Client: My target is an archaeal DUF2007 domain-containing protein, or possibly one domain of it: MEGAIIEVCSGDTAFTIVPENPPEISIEAIVERIEKSGFSCSLSSKFCHTFDGEFEMTLYPSGRLLVRAPNIEEAKKIAALHIGEWLAS

My starting binder is this nanobody: QVQLQESGGGLVQAGSSLRLACAATGSTSGIELMGWYRQAPGKQRGMVAIISTSGGADYADSVKGRFTISRDNAKNTVYLQMNSLKPEDTATYYCHAFLVDDYGGVVRMRHYWGQGTQVTVSS

Modelled complex:
Amino acid sequence: MEGAIIEVCSGDTAFTIVPENPPEISIEAIVERIEKSGFSCSLSSKFCHTFDGEFEMTLYPSGRLLVRAPNIEEAKKIAALHIGEWLAS
Amino acid sequence: QVQLQESGGGLVQAGSSLRLACAATGSTSGIELMGWYRQAPGKQRGMVAIISTSGGADYADSVKGRFTISRDNAKNTVYLQMNSLKPEDTATYYCHAFLVDDYGGVVRMRHYWGQGTQVTVSS
């Protein structure tokens, strides 16, 4: 947003990561894999899934991932660790 | 900031109905989802019903056909109509709002919770 003032509160900041290649496996299977990797699913719905673990993540059916992190570089590391096969093609 | 205020809880007999309400005030733009969760003593908090800004709804299997979530956009209020109540519906019911504001890849992402309202269903 050019010229806009973005208000960022502590604990509110997250980053959007959109895979270039949408996942080949079902969202349900991916949710299960994320949960098995040490995350708890605190919001589970047809709209999105929120996972609580080392960092909060929200996964949409489109493959869009929101990652709560202090900056984009940390968000990318978190995404690569947990859904890296989606990001690589 | 968003504030959530629940109302409508109480003690009722099995088979009765209750209607919960949750009013959202403050900086409510960017609320993507609102809904209800419940937690009984010694149990994990679980989703009951969620409604999107467009009115689409999702429900826990245990309440489908008995509970209906609805939204009054003019009042920024969501409602949970709870019919055919059972003792296992006894819990503290929490209103939840999920806010996402996207500003060019930097998002304001926050979960808001109400204080909870007690629903007790006696046999």

How does it sit on the target?

Consultant: It has no reliable pose. All structures and binding effects here are model predictions, and experiments could show otherwise. Numbering runs sequentially along each chain. Mutations are always in the binder, and each mutant is built on and compared with the best design so far, the reference.

Client: With no settled pose, D58 in CDR2 has no defined contacts. Is D58->E predicted to give the target a stronger partner?

Consultant: Yes, a stronger one, and it becomes the reference. E58 packs against K46 in a target loop and hydrogen-bonds to its backbone. The longer side chain may reach that loop more comfortably.

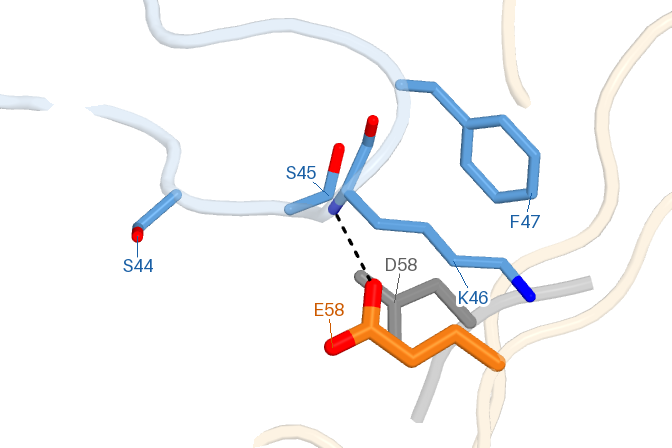
D58->E beside target S45, K46 and F47, with the old side chain gray, the new one orange and target residues blue. Here and below, any dashes link polar atoms that lie close in one sampled model; some don't hold up in repeat predictions, and the text doesn't count them.

Client: L33 in CDR1 rests on target L43 and F47. Does L33->D weaken the interaction?

Consultant: Yes, the predicted interaction is far weaker, and no dependable pose remains. A charge is probably costly against those hydrophobic side chains.

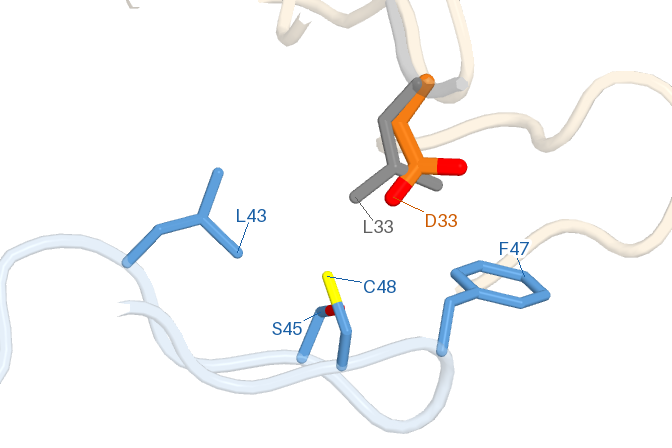
L33->D laid onto the earlier design's pose, near target L43 and F47.

Client: M109 in CDR3 packs against target E56, M57, L66 and R68. Would M109->Q outcompete the reference?

Consultant: Plausibly it would, by the prediction, so we keep it. Q109 retains most of that packing and hydrogen-bonds to the backbone of target E56 and T58, and to the T58 side chain. An amide seems to satisfy polar groups that methionine only covers.

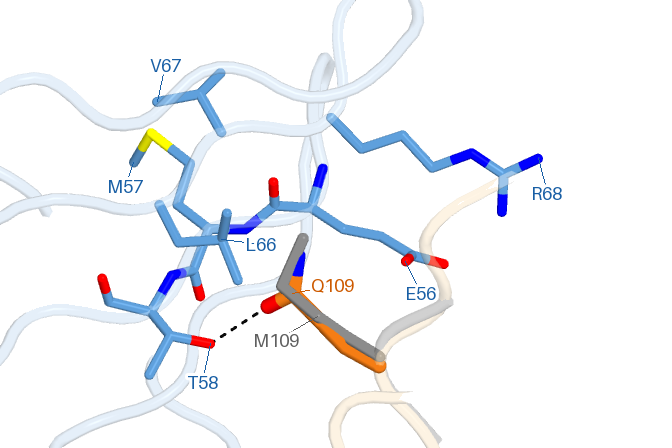
M109->Q among target E56, M57, T58 and L66.

Client: In CDR3, G105 shares a backbone hydrogen bond with target G11, R108 grazes target R68, and Q109 has those new bonds. Do G105->Q, R108->D and Q109->F together make a stronger partner?

Consultant: No, a far weaker one in the model, with no settled pose. Phenylalanine cannot make the amide's hydrogen bonds, though any of the three could be responsible.

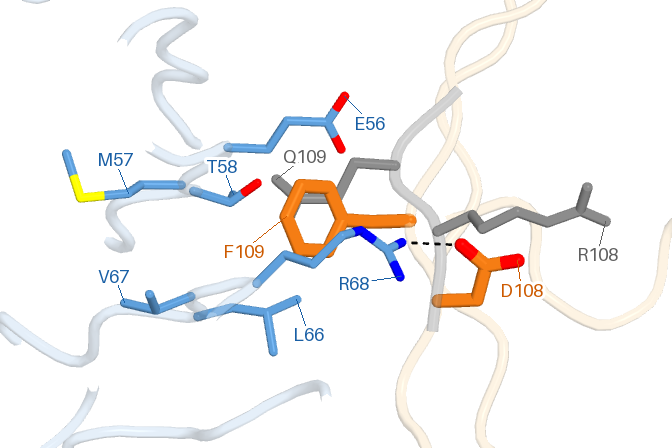
Q109->F and R108->D near target E56, T58 and R68.

Client: G56 in CDR2 skims target F47. In CDR3, V100 packs on target L66, and V106 brushes target S10, T13 and R68. Do G56->D, V100->L and V106->T weaken the interaction?

Consultant: No, it is predicted to tighten, and all three carry forward. D56 packs on target F47, L100 stays on L66, and T106 lightly touches T13 and R68. Binder Q109 gains hydrogen bonds to target F51 and D52, while some contacts go, including G105's bond to target G11. The larger side chains may fit more snugly, but no single mutation can take the credit.

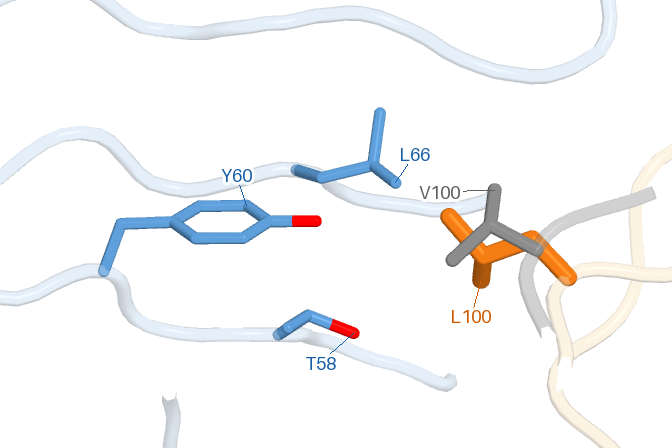
V100->L near target T58, Y60 and L66.

Client: L33 now packs on target F47. Would L33->I outcompete the reference?

Consultant: No, it is expected to lose. I33 still meets F47, and binder D56 even gains a salt bridge to target K46, so the contacts don't explain it. Perhaps branching next to the backbone fits less well.

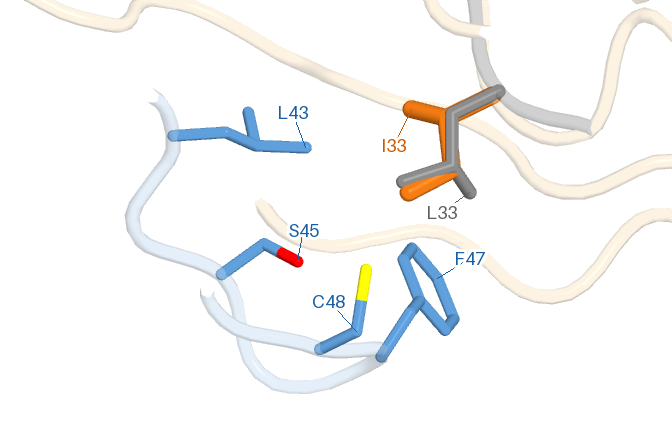
L33->I beside target L43 and F47.

Client: E58 packs on target K46 and bonds to its backbone. Does E58->Y make a stronger partner?

Consultant: No, a weaker one, as modelled. Y58 lies against target S45, K46 and F47 but lacks the hydrogen bond, and binder Q109 loses its bond to target D52. Wider packing apparently doesn't make up for those polar contacts.

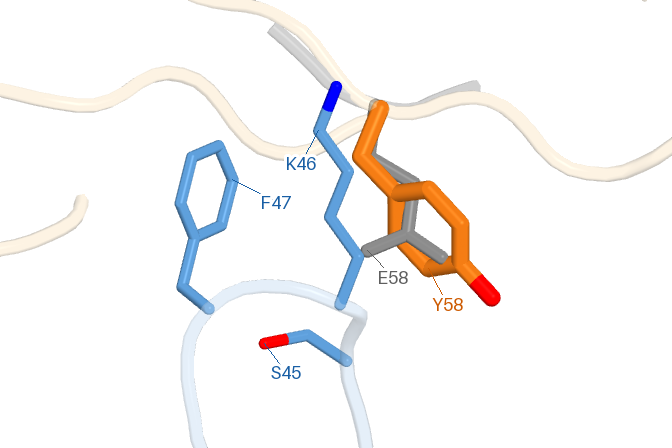
E58->Y beside target S45, K46 and F47.

Client: Back at L33, against target F47, does L33->Y weaken the interaction?

Consultant: Yes, greatly: the prediction no longer finds a reliable pose. The ring may be too bulky for the space leucine fills.

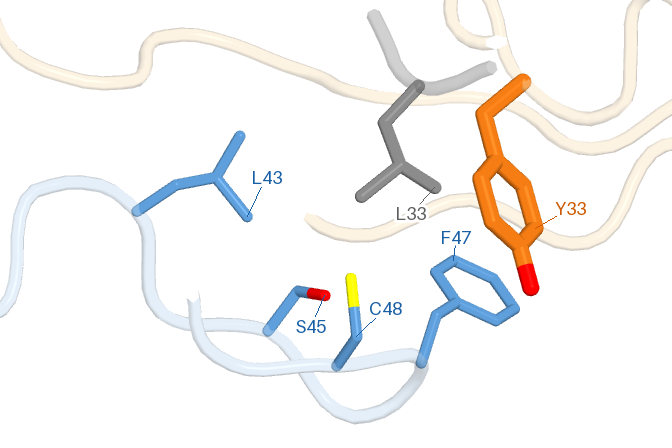
L33->Y near target L43, F47 and C48.

Client: Q109 hydrogen-bonds to target F51, D52, E56 and T58. Would Q109->L outcompete the reference?

Consultant: No, it is predicted to lose badly, with no trustworthy pose. Leucine is similar in size but has no polar tip, which suggests that the amide's bonds matter.

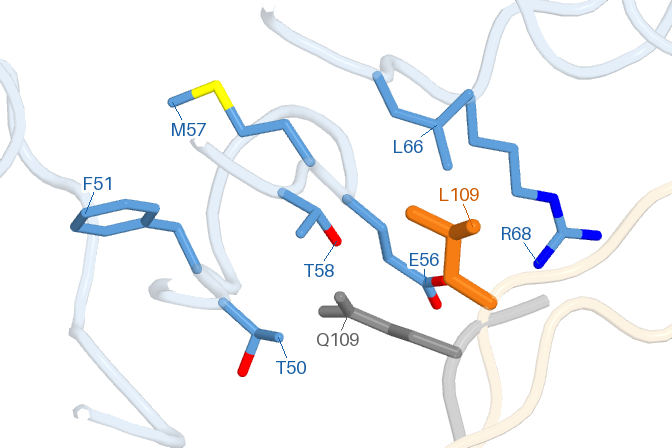
Q109->L among target F51, E56 and T58.

Client: E32 in CDR1 just reaches target Y60. Does E32->Y make a stronger partner?

Consultant: No, the computed binding is weaker. Y32 packs on target F47 and binder D56 pairs with target K46, but Q109 loses its bond to target D52. The ring may shift the binder unfavorably.

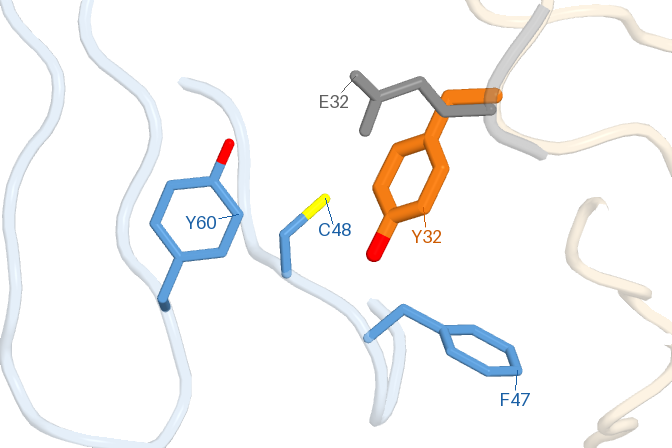
E32->Y near target F47 and Y60.

Client: E58 holds target K46, F98 in CDR3 packs on target L43 and T50, and L100 on target L66. Do E58->W, F98->L and L100->E weaken the interaction?

Consultant: Yes, severely in the model, leaving the pose unresolved. The mutant removes an acid that bonded to the target, shrinks a packing side chain and puts a charge at a hydrophobic contact. Each could contribute.

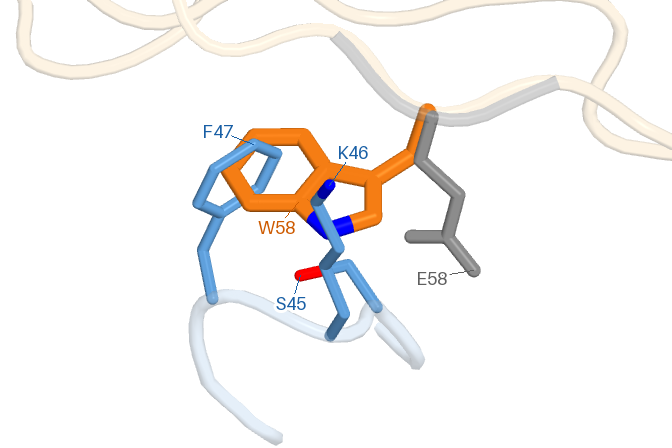
E58->W laid onto the earlier design's pose, near target S45, K46 and F47.

Client: G105 now only skims target S10, G11 and T13. Would G105->T outcompete the reference?

Consultant: Plausibly not; they look evenly matched in the prediction, so G105 stays. T105 makes a backbone hydrogen bond with target G11, and binder R108 forms a salt bridge with target E56. The contacts don't explain why this brings no gain.

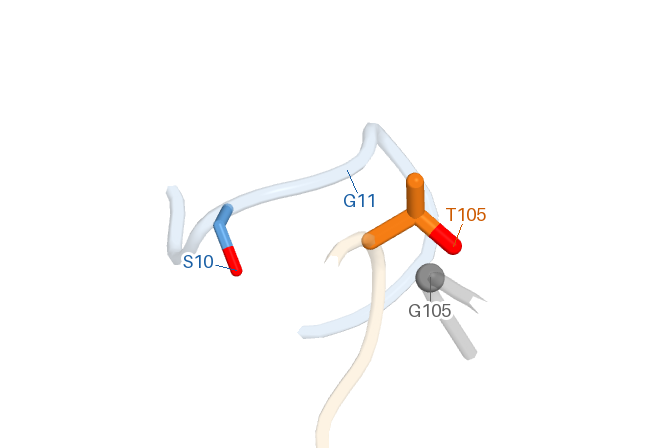
G105->T beside target S10 and G11.

Client: L33 still rests on target F47. Does L33->P make a stronger partner?

Consultant: No, a much weaker one is predicted, without a stable pose. Proline shortens the side chain and constrains the backbone. Taken together, the mutants at 33 suggest a need for leucine's shape as well as its hydrophobicity.

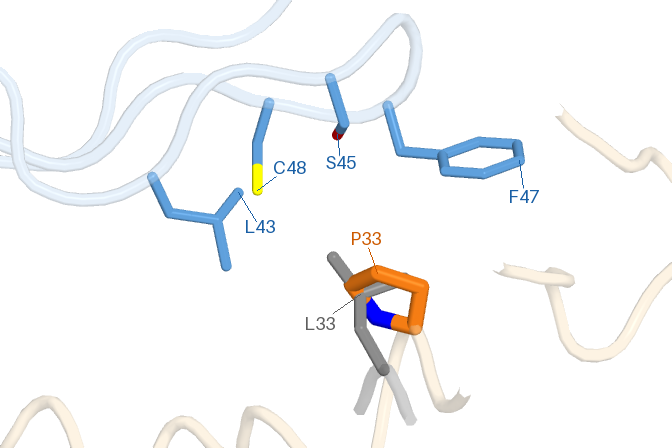
L33->P near target L43 and F47.

Client: D102 in CDR3 hydrogen-bonds to target S10. Does D102->R weaken the interaction?

Consultant: No, the modelled interaction tightens, making this the reference. R102 only brushes target C9. Binder D56 gains a salt bridge with target K46, and Q109 trades its bond to target D52 for one to the M57 backbone. The benefit may be indirect, through how CDR3 settles.

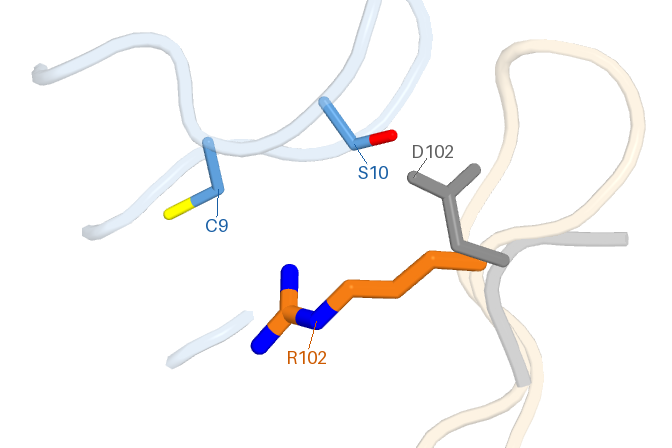
D102->R beside target C9 and S10.

Client: D56 has that salt bridge and packs on target F47, A57 bonds through its backbone to target K46, and H96 in CDR3 grazes target L43. Would D56->W, A57->G and H96->F outcompete the reference?

Consultant: No, the mutant is expected to lose heavily, and its pose is uncertain. Removing the acid and loosening the backbone could undo CDR2's hold, though H96->F may share the blame.

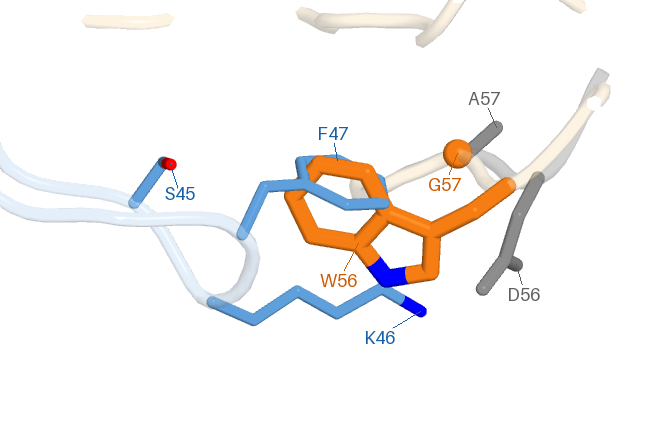
D56->W and A57->G laid onto the earlier design's pose, near target K46 and F47.

Client: L100 packs on target L66, V107 in CDR3 on target S10 and A14, and R108 on target R68 despite their like charges. Do L100->F, V107->A and R108->K make a stronger partner?

Consultant: No, a far weaker one by prediction. F100 reaches target T58 as well as L66, and K108 stays by R68, but A107 hardly meets the surface. Binder G105 and T106 lose hydrogen bonds to target T13, and T106 also to R68. This stretch of CDR3 seems to loosen, though the cause isn't isolated.

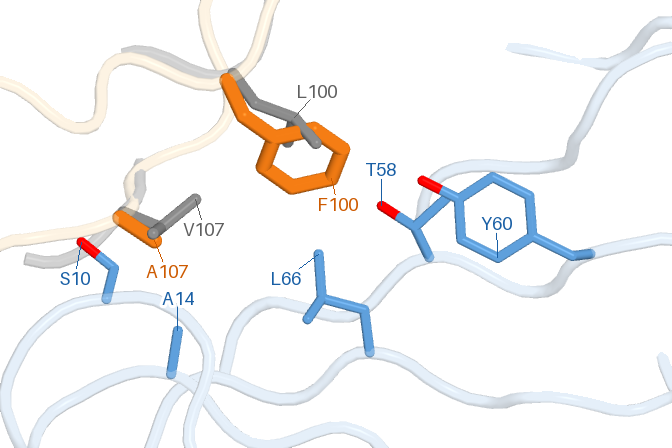
V107->A and L100->F near target S10, A14, T58 and L66.

Client: E32 grazes target Y60, D101 in CDR3 has no lasting contact, and V107 packs on target S10 and A14. Do E32->Q, D101->A and V107->I weaken the interaction?

Consultant: No, it is computed to tighten, and we keep all three. Q32 and A101 make no steady contact, I107 packs where valine did, and Q109 loses its bond to target M57. Fuller packing or shedding two negative charges may help, but the contacts don't settle it.

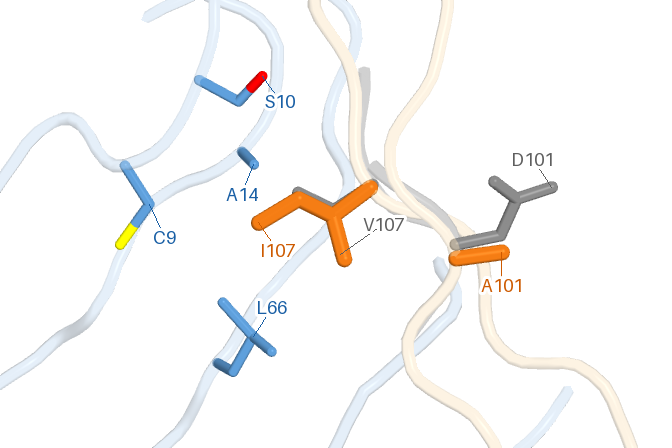
V107->I and D101->A near target S10, A14 and L66.

Client: H96 brushes target L43, G105's backbone bonds to target S10, G11 and T13, and I107 packs on target S10 and A14. Would H96->L, G105->T and I107->F outcompete the reference?

Consultant: No, it is predicted to lose by a wide margin. L96 still brushes target L43, but T105 makes none of those bonds and F107 packs only on A14. Added bulk may push the loop away. G105->T alone made little difference earlier, so it can't simply be blamed.

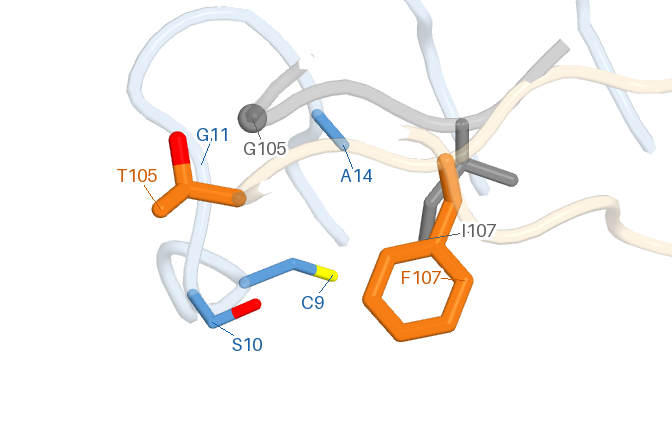
I107->F and G105->T near target S10, G11 and A14.

Client: E58 packs on target S45 and K46 and bonds to the K46 backbone, G104 in CDR3 has no steady contact, and Q109 bonds to target F51, E56 and T58. Do E58->D, G104->N and Q109->S make a stronger partner?

Consultant: No, a far weaker one in the model. D58 keeps the K46 bond but not the S45 packing, and N104 has no lasting contact. S109 bonds only to target E56, and binder T106 loses its bond to target R68. Shorter reach at 58 and 109 is a plausible cause, though the effects can't be separated.

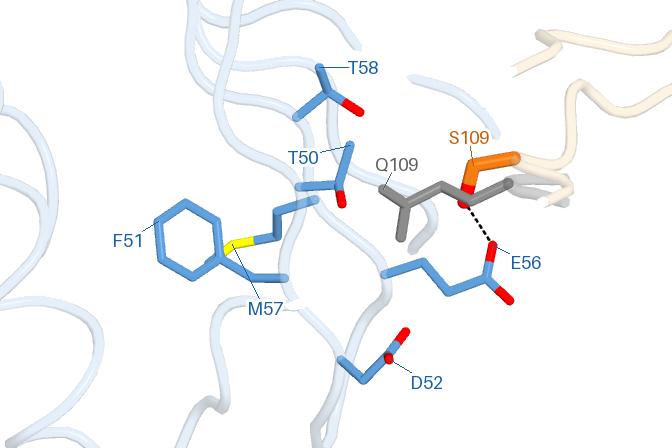
Q109->S among target T50, F51, E56 and T58.

Client: Which design comes out best overall?

Consultant: The reference that added E32->Q, D101->A and V107->I. It also carries G56->D, D58->E, V100->L, D102->R, V106->T and M109->Q, and is predicted to bind far better than the start, with a well-defined interface: QVQLQESGGGLVQAGSSLRLACAATGSTSGIQLMGWYRQAPGKQRGMVAIISTSGDAEYADSVKGRFTISRDNAKNTVYLQMNSLKPEDTATYYCHAFLLARYGGTIRQRHYWGQGTQVTVSS

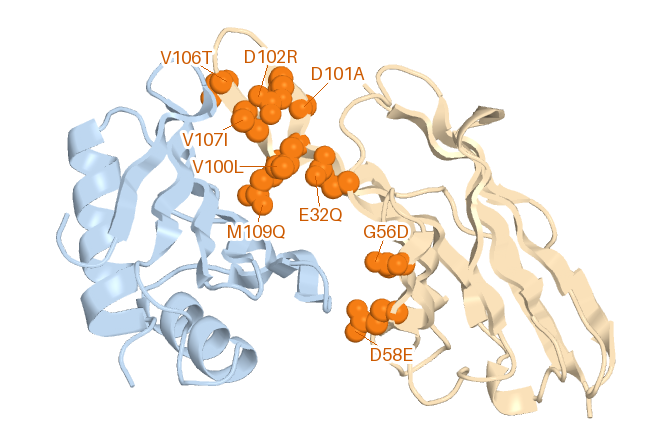
The final complex, with the target pale blue, the binder pale orange and side chains that differ from the start as orange spheres.

Client: What does this target want from a binder?

Consultant: The predictions favor a hold on two areas. At the target's K46 and F47 loop, they favor leucine at binder 33, with I50, S52 and D56 also packing on F47. The backbone of binder A57 and a glutamate at 58 hydrogen-bond to K46.

Across the target's strands, they favor glutamine at binder 109, bonding to target F51, E56 and T58. Hydrophobic packing comes from binder F98 on target L43, C48 and T50, L100 on L66, and I107 on S10 and A14. Binder G105 and T106 hydrogen-bond around target S10 to T13, R108 pairs with target E56, and H111 bonds to target T50. Several of these preferences rest only on combined mutants, or on contacts alone.

They disfavor charge, rings or altered branching at binder 33, tyrosine at 32 or 58, and losing the amide at 109. More tentatively, avoid shrinking 107 or making it aromatic. Extra contacts alone do not reliably improve predicted binding.